Tuning a minibinder against a Fusobacterium cyclic nucleotide-binding domain

The binder covers a largely hydrophobic surface formed by the target's C-terminal helices, a short neighbouring helix, and nearby strands and loops. The target is a cyclic nucleotide-binding domain-containing protein from Fusobacterium, and the binder is a helical miniprotein of 94 residues.

Target sequence: MKEIITIDETLKKKIAVFGALTRDEITELLGYMERREYQAGEKIFLQNSSPENIYIVETGEVDFIYNGKKENYLLKKYTVGDCFGEIALLGIISNFGDCIAKDKISLLQLSKFSFHKLSKENNKLFTKLLFNITREICRYNYNLTNNFIEKLEKNIV

Starting binder: SKEKLSEDQLEFLKNLFDYNVSTFFSVFYMLYPDKSPEEIKKIVKKYFDDYVKKVVPKLEKKLGKEVADSFKKVYNDDRIDKVEKKVKKFFINN

Computed backbone of the complex, before any changes:
């Protein structure tokens, strides 16, 4: 039916949204997820598209780019253990920018349907995951604005 | 001297604010199902008020008063209320 996803202890420690989860809880959570590879330059999702997944970087890097009318803004680079796509999916709004594979990458993906399934089947685990994601969102909002301010200071598009 | 935000930069800032506010409401509704919409709105407004208080002085120092004032105009209670209405429909059926 589904492949069993396993990850090593080094990766587990890098995934902030898995913080404070037990080994058994991580194993269960991974059962709701799928692994997918992307080639360099492949678009994971586009600005203004509908959100479909929460993503975690297993290997490689992802660029997050907001495309304005005249200016593009590299908002963040996601690296191993980073979570992305969660904001639009949780916010029930369109993706804010493009996420593009910088190199060959592997992602762990939690679809919006599996996310809702988890909430019904194991609400305690869902709530722990949601709290961890919320903490990361608070940090993200601060970093995104700072990156924007930095570009204004340097007059870099 | 510096600067005012271009139309493109101002639009980016407005979209970023609405995006973050929408997400905070959605997440807080999920985390705190027993809190009223009014309680959650107070929490979200408090967070962004505190955020603005931290950011605006830094922005004024680095980029000048006109940019800082534009930032303050984008981060306002009316925009929060608009976003809250949209999110509330999906979670609370109000």
């Amino acid at each position: 039916m589904k492949e069993i996803i396993t990850i090593d202890e080094t990766l587990k420690k890098k995934i902030a949204v898995f913080g404070a989860l037990t080994r058994d809880e991580i194993t269960e959570l991974l059962g709701y997820m799928e692994r997918r590879e992307y080639q360099a330059g492949e678009k994971i999702f586009l600005q203004n598209s509908s959100p479909e997944n929460i993503y975690i970087v297993e290997t490689g890097e992802v660029d997050f780019i907001y495309n304005g009318k005249k200016e593009n803004y590299l908002l963040k680079k996601y690296t191993v253990g980073d979570c992305f796509g969660e904001i639009a999916l949780l916010g029930i709004i369109s993706n804010f920018g493009d996420c593009i594979a910088k190199d060959k990458i592997s992602l762990l993906q939690l679809s919006k349907f599996s996310f809702h399934k988890l909430s019904k089947e194991n609400n305690k685990l869902f709530t722990k995951l949601l709290f961890n994601i919320t903490r990361e969102i608070c940090r993200y909002n601060y970093n995104l604005t700072n990156n924007f301010i930095e570009k204004l200071e340097k007059n870099i598009v | 001297s510096k600067e005012k935000l271009s139309e493109d930069q101002l639009e980016f800032l407005k979209n970023l604010f609405d995006y973050n506010v929408s997400t905070f409401f959605s997440v807080f509704y999920m985390l705190y199902p027993d809190k009223s919409p009014e309680e959650i709105k107070k929490i979200v407004k408090k967070y962004f008020d505190d955020y603005v208080k931290k950011v605006v002085p830094k922005l004024e120092k680095k980029l000048g008063k006109e940019v800082a004032d534009s930032f303050k105009k984008v981060y306002n209670d009316d925009r929060i209320d608009k976003v809250e209405k949209k999110v509330k429909k999906f979670f609370i059926n109000n």

All structures and effects here come from computation and interface scoring, not from experiment. Each variant is compared with the parent sequence, meaning the best design so far, which is replaced only when a variant outranks it. Mutated residues always belong to the binder, and the partners they contact belong to the target.

1. Problem: Leu59 in helix 2 touches target Ile149, and Phe71 in helix 3 touches Thr145. What does L59Y+F71Y do? Solution: The ranking is about the same, and the parent stays. Tyr59 reaches both target residues while Tyr71 loses its contact, so gain and loss may cancel.

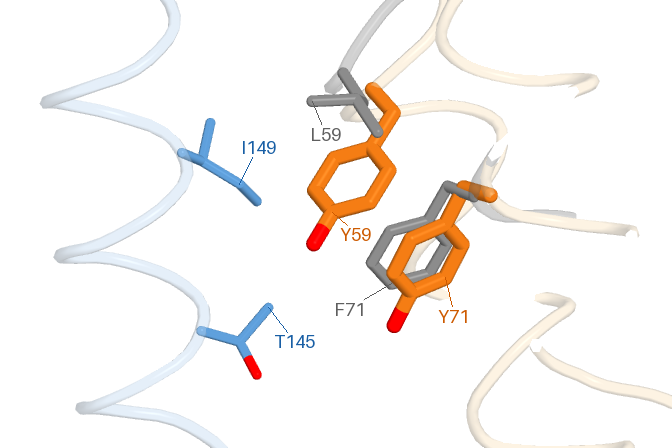
L59Y+F71Y near target Thr145 and Ile149, with old side chains gray, new ones orange and target residues blue. Only one of the repeated predictions is pictured each time, with dashes for its possible hydrogen bonds; only those that persist from model to model count as bonds in the text.

2. Problem: In helix 1, Tyr19 touches target Ile87, Ala88, Ile93 and Phe96 and hydrogen-bonds to the Ala88 backbone. Val27 rests against Leu90 and Thr134. How does Y19H+V27S fare? Solution: It ranks better and becomes the parent. His19 keeps Ile93 and Phe96 and bonds to the Ser94 backbone, while Ser27 bonds to Thr134. Either new hydrogen bond could account for the gain.

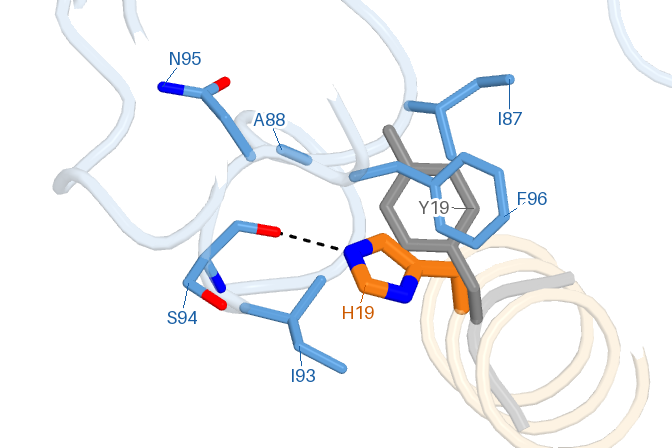
Y19H with target Ile87, Ala88, Ile93, Ser94 and Phe96.

3. Problem: Leu13 in helix 1 touches target Phe148. Tyr51 in helix 2 lies against Asn141, Tyr142 and Thr145, hydrogen-bonding to the last. What follows from L13F+Y51D? Solution: The rank hardly moves, and neither mutation is kept. Phe13 still meets Phe148, and Asp51 has only a hydrogen bond to Asn141. That bond or the larger Phe13 may offset the lost tyrosine contacts.

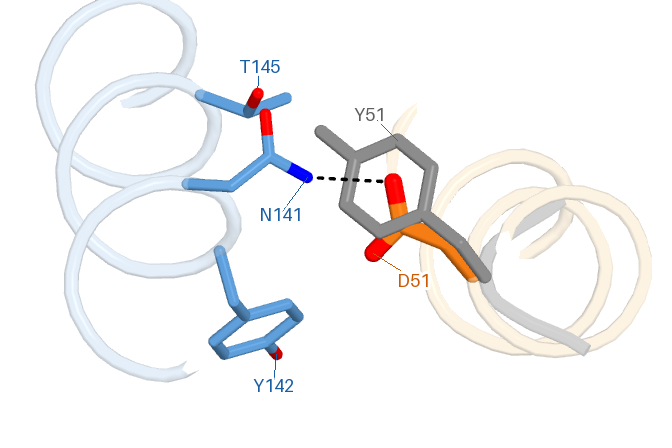
Y51D with target Asn141, Tyr142 and Thr145.

4. Problem: Asp8 in helix 1 touches target Gly68 and Lys69 and hydrogen-bonds to the loop backbone from Lys69 to Glu71. Phe71 of the binder touches Thr145. What about D8K+F71T? Solution: The modelled interaction gets weaker, so the parent stands. Lys8 forms a salt bridge with Glu71, and Thr71 only grazes Ile149. A carboxylate can accept hydrogen bonds from backbone amides and lysine cannot, which may explain the decline.

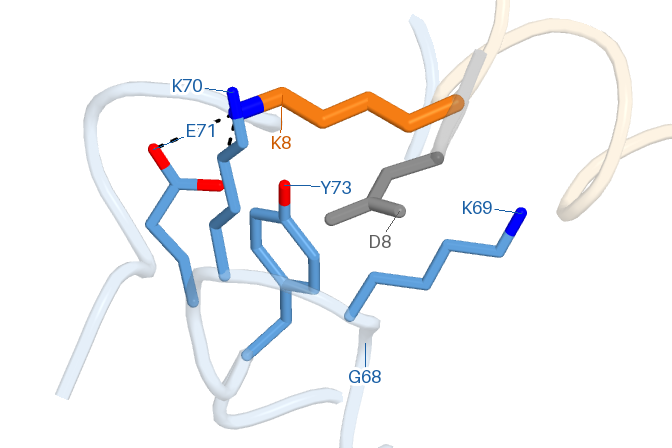
D8K beside the target loop from Gly68 to Glu71, and Tyr73.

5. Problem: In helix 1, Gln9 touches target Phe148 and Leu152, while Asn15 touches Phe96 and hydrogen-bonds to Tyr66. Where does Q9H+N15I rank? Solution: Higher, and both mutations are carried forward. His9 adds Tyr73 to its partners, and binder Asp8 gains a hydrogen bond to that tyrosine. Ile15 keeps Phe96 but gives up the Tyr66 bond. A ring and a greasy side chain plausibly suit these aromatic surroundings better than amides.

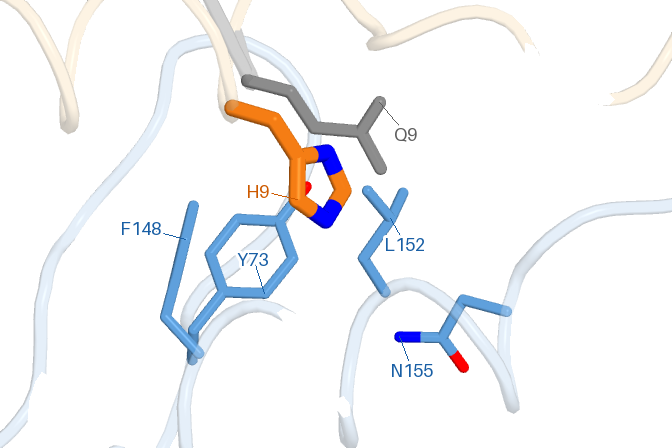
Q9H with target Tyr73, Phe148 and Leu152.

6. Problem: Asn20 in helix 1 hydrogen-bonds to target Asn141. What happens with N20L? Solution: This variant is superior by the score and becomes the parent. Leu20 lies against Asn141 without the bond, and helix 2 gains contacts with target Tyr142 and Thr145. With target Ile87 and Ile137 nearby, burying a nonpolar side chain is probably worth more than the hydrogen bond.

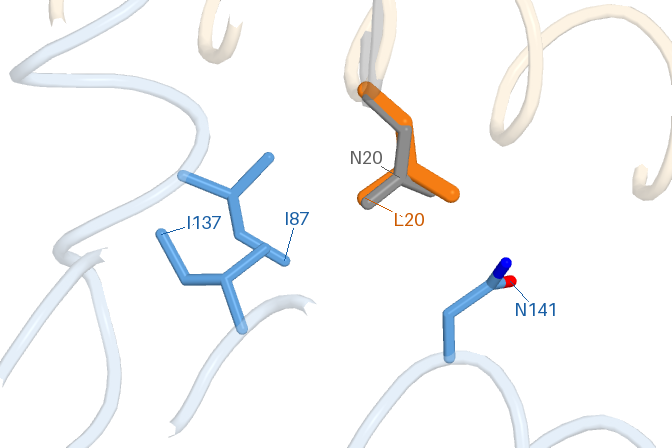
N20L with target Ile87, Ile137 and Asn141.

7. Problem: Thr23 in helix 1 touches target Ile87 and Leu90 and hydrogen-bonds to the backbone of Ile87 and Gly91. Lys58 in helix 2 bonds to Asn146. What does T23A+K58E change? Solution: The ranking stays level, and the parent is retained. Ala23 touches only Ile87, and Glu58 has no lasting partner. The lost hydrogen bonds appear to contribute little overall.

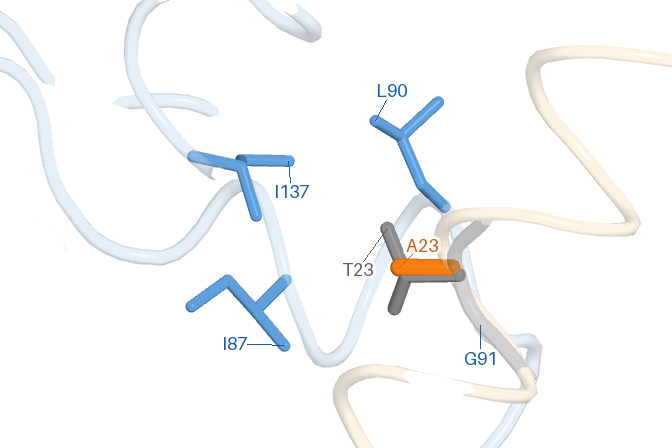
T23A with target Ile87, Leu90 and Gly91.

8. Problem: Leu16 in helix 1 rests against target Phe96, while Arg79 in helix 4 makes no regular contact. How does L16A+R79E compare? Solution: It ranks lower and is dropped. Ala16 scarcely reaches Phe96, and Glu79 also stays off the target. A gap beside the aromatic ring is the likelier cause, though the charge reversal may contribute.

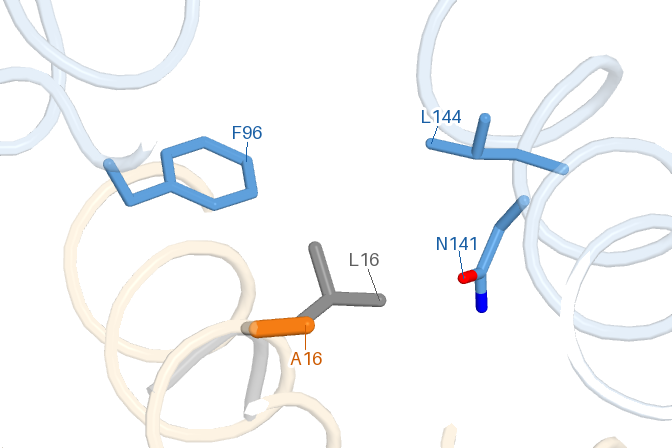
L16A with target Phe96, Asn141 and Leu144.

9. Problem: Tyr51 spans target Asn141, Tyr142 and Thr145, with its hydrogen bond to Thr145, and Lys58 bonds to Asn146. What comes of Y51H+K58E? Solution: The variant is inferior by the score and is set aside. His51 keeps only Tyr142, Glu58 loses touch, and binder Tyr47 and Val55 each lose a contact. Histidine seems a poor stand-in for tyrosine here, though its effect is not isolated.

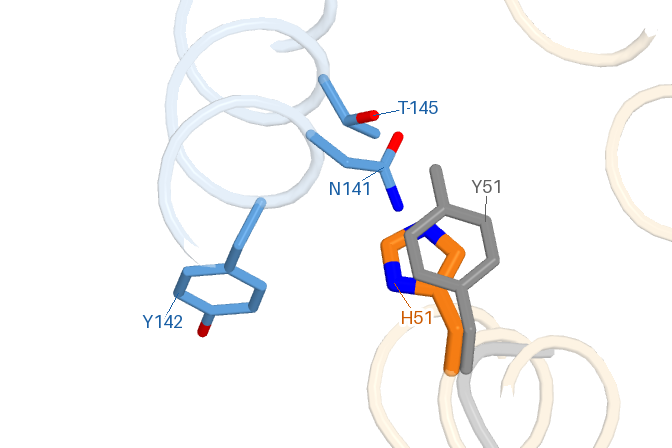
Y51H with target Asn141, Tyr142 and Thr145.

10. Problem: Phe28 in helix 1 touches target Thr134. Tyr47 in helix 2 touches Cys138 and Tyr142 and hydrogen-bonds to Asn141 and the Cys138 backbone. What is the effect of F28Y+Y47I? Solution: The modelled interaction gets much weaker, and the parent stays. Tyr28 still meets Thr134, but Ile47 keeps none of its predecessor's contacts. Isoleucine lacks both the reach and the hydroxyl, making Y47I the main suspect.

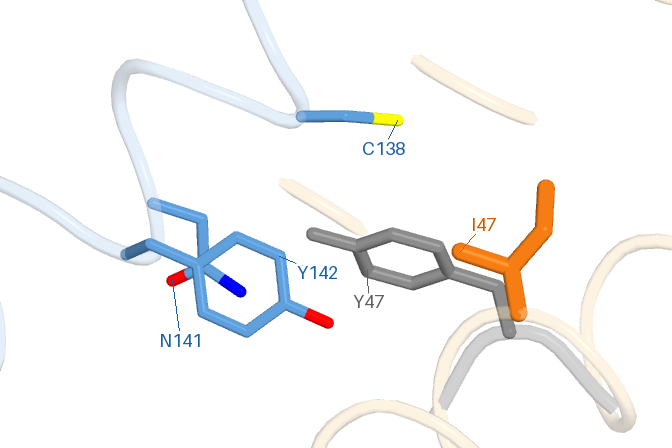
Y47I with target Cys138, Asn141 and Tyr142.

11. Problem: Leu13 touches target Phe148, and Thr23 touches Ile87 and Leu90 while bonding to nearby backbone. How does L13F+T23A do? Solution: The modelled interaction gets stronger, giving a new parent. Phe13 meets Phe148 and Ala23 meets Ile87, while binder His19 gains Ala88 and Leu20 gains Ile87. Alanine may let the helix settle closer, and phenylalanine may cover Phe148 better. Both appeared earlier in neutral pairs, so neither earns sole credit.

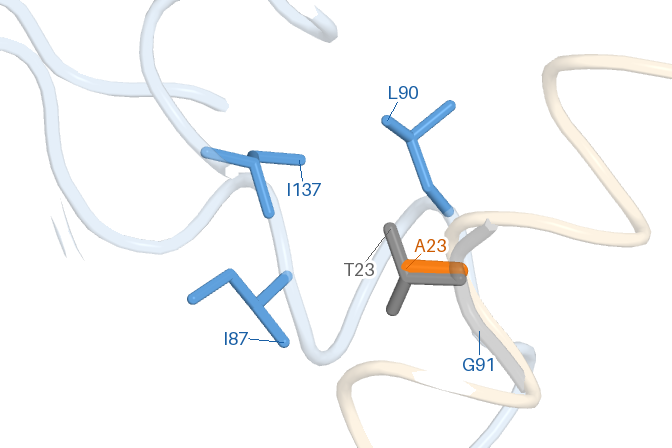
T23A with target Ile87, Leu90, Gly91 and Ile137.

12. Problem: Ser22 in helix 1 touches target Gly91 and hydrogen-bonds to its backbone. Lys58 bonds to Asn146 and now also touches Ile149. Where does S22A+K58E land? Solution: Roughly level with the parent, which is kept. Ala22 stays against Gly91 and Glu58 disengages, suggesting that neither hydrogen bond is essential.

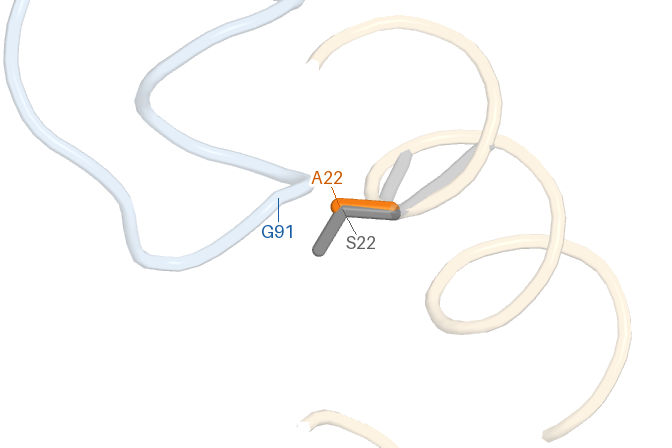
S22A with target Gly91.

13. Problem: Leu16 touches target Phe96, and Leu59 touches Ile149. What does L16A+L59V bring? Solution: It ranks worse and is not adopted. Val59 keeps Ile149, but Ala16 again only brushes Phe96, and binder Phe12 again loses target Phe64. Two declines sharing L16A suggest that position 16 needs its bulk.

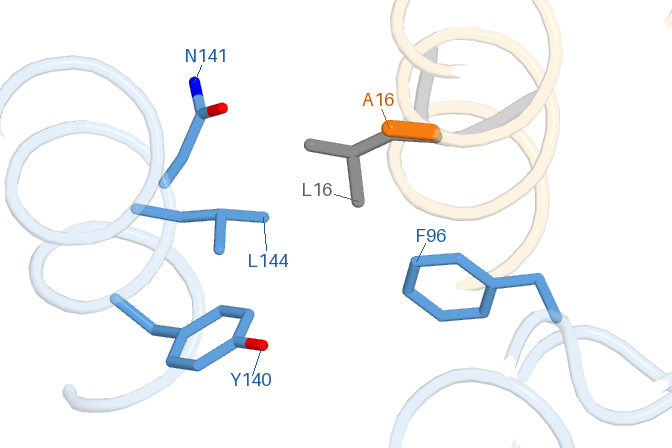
L16A with target Phe96, Tyr140, Asn141 and Leu144.

14. Problem: Lys58 contacts target Asn146 and Ile149. What does K58E do alone? Solution: The rank is essentially unchanged, as is the parent. Glu58 loses both contacts, so they seem dispensable. This points to Y51H as the cause of the decline in variant 9.

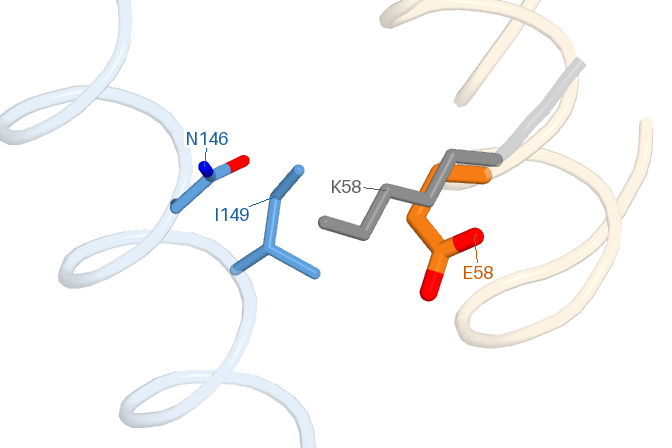
K58E with target Asn146 and Ile149.

15. Problem: Tyr51 touches target Asn141, Tyr142 and Thr145 and has hydrogen bonds to the last two. Its neighbour Val52 has no consistent partner. How does Y51H+V52A rank? Solution: Lower, so the parent remains. His51 touches all three residues but forms neither bond, and Ala52 stays clear of the target. Lost hydrogen bonding may matter, although V52A could also loosen the binder's fold.

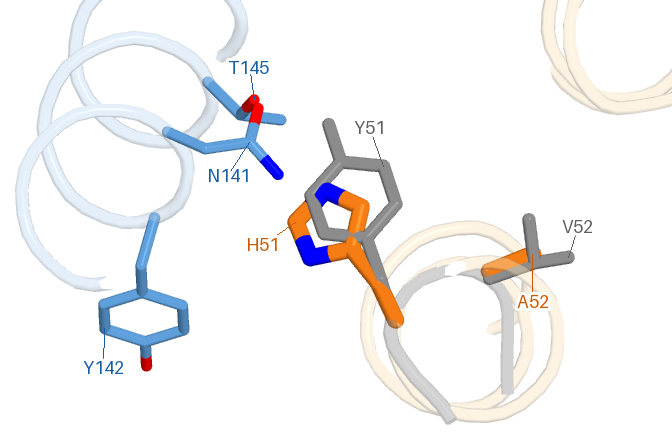
Y51H+V52A near target Asn141, Tyr142 and Thr145.

16. Problem: Ser6, in the loop before helix 1, just grazes target Tyr73, and Ser27 hydrogen-bonds to Thr134. What results from S6V+S27D? Solution: It ranks far worse and is discarded. Val6 touches Leu152, while binder Asp8 loses contacts with Gly68 and Lys69. Asp27 keeps the Thr134 bond but lies against Leu130. A charge in this greasy patch, the rearranged N-terminus, or both could be responsible.

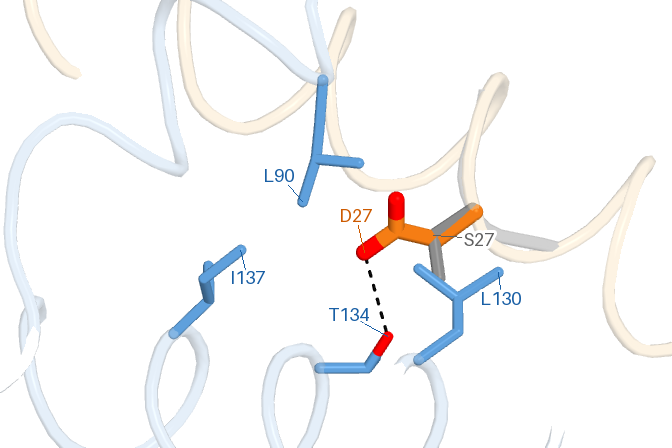
S27D with target Leu90, Leu130, Thr134 and Ile137.

17. Problem: Ala23 touches target Ile87, and Ser27 bonds to Thr134. What is the outcome of A23G+S27W? Solution: The variant is far inferior by the score, and the parent holds. Gly23 hardly reaches Ile87. Trp27 bonds to the Glu86 backbone and touches Glu86, Leu90, Phe115, Leu130, Ile133 and Ile137, yet binder Asp8 loses Tyr73. The added contacts do not explain the drop; tryptophan may crowd the site, and glycine may destabilize the helix.

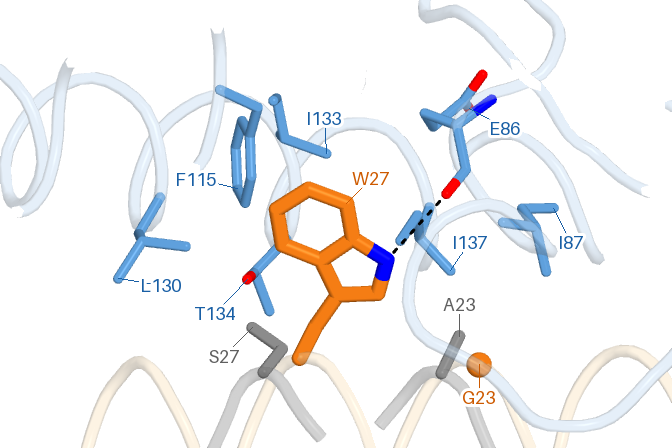
A23G+S27W with target Glu86, Ile87, Phe115, Leu130, Ile133, Thr134 and Ile137.

The best design overall is variant 11, which carries Q9H+L13F+N15I+Y19H+N20L+T23A+V27S, all in helix 1. It ranks far better than the start, and its interface is predicted with confidence.

Final binder: SKEKLSEDHLEFFKILFDHLVSAFFSSFYMLYPDKSPEEIKKIVKKYFDDYVKKVVPKLEKKLGKEVADSFKKVYNDDRIDKVEKKVKKFFINN

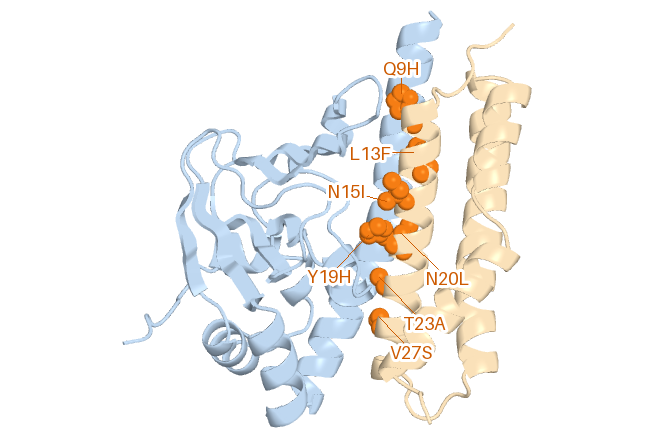
The final complex, with the target pale blue, the binder pale orange and side chains that differ from the start as orange spheres.

What does this target want? Along helix 1, the predictions favor nonpolar side chains at binder positions 12, 13, 15 and 16, covering the target's aromatic patch of Phe64, Tyr66, Phe96 and Phe148, and leucine at 20 beside Ile87 and Asn141. They favor histidines at 9 and 19, alanine at 23 and a small, uncharged hydrogen-bonding residue at 27, though these were adopted in pairs. Polar anchors also appear useful: Asp8 against the target's Lys69 to Glu71 backbone, and Tyr47 and Tyr51 of helix 2 along target Cys138 to Thr145. Positions 22 and 58 look tolerant.

The predictions argue against lysine at 8, alanine at 16, isoleucine at 47, histidine at 51, glycine at 23, and aspartate or tryptophan at 27. Each was tried alongside another mutation, so the warnings with the best support are the repeated ones, L16A and Y51H.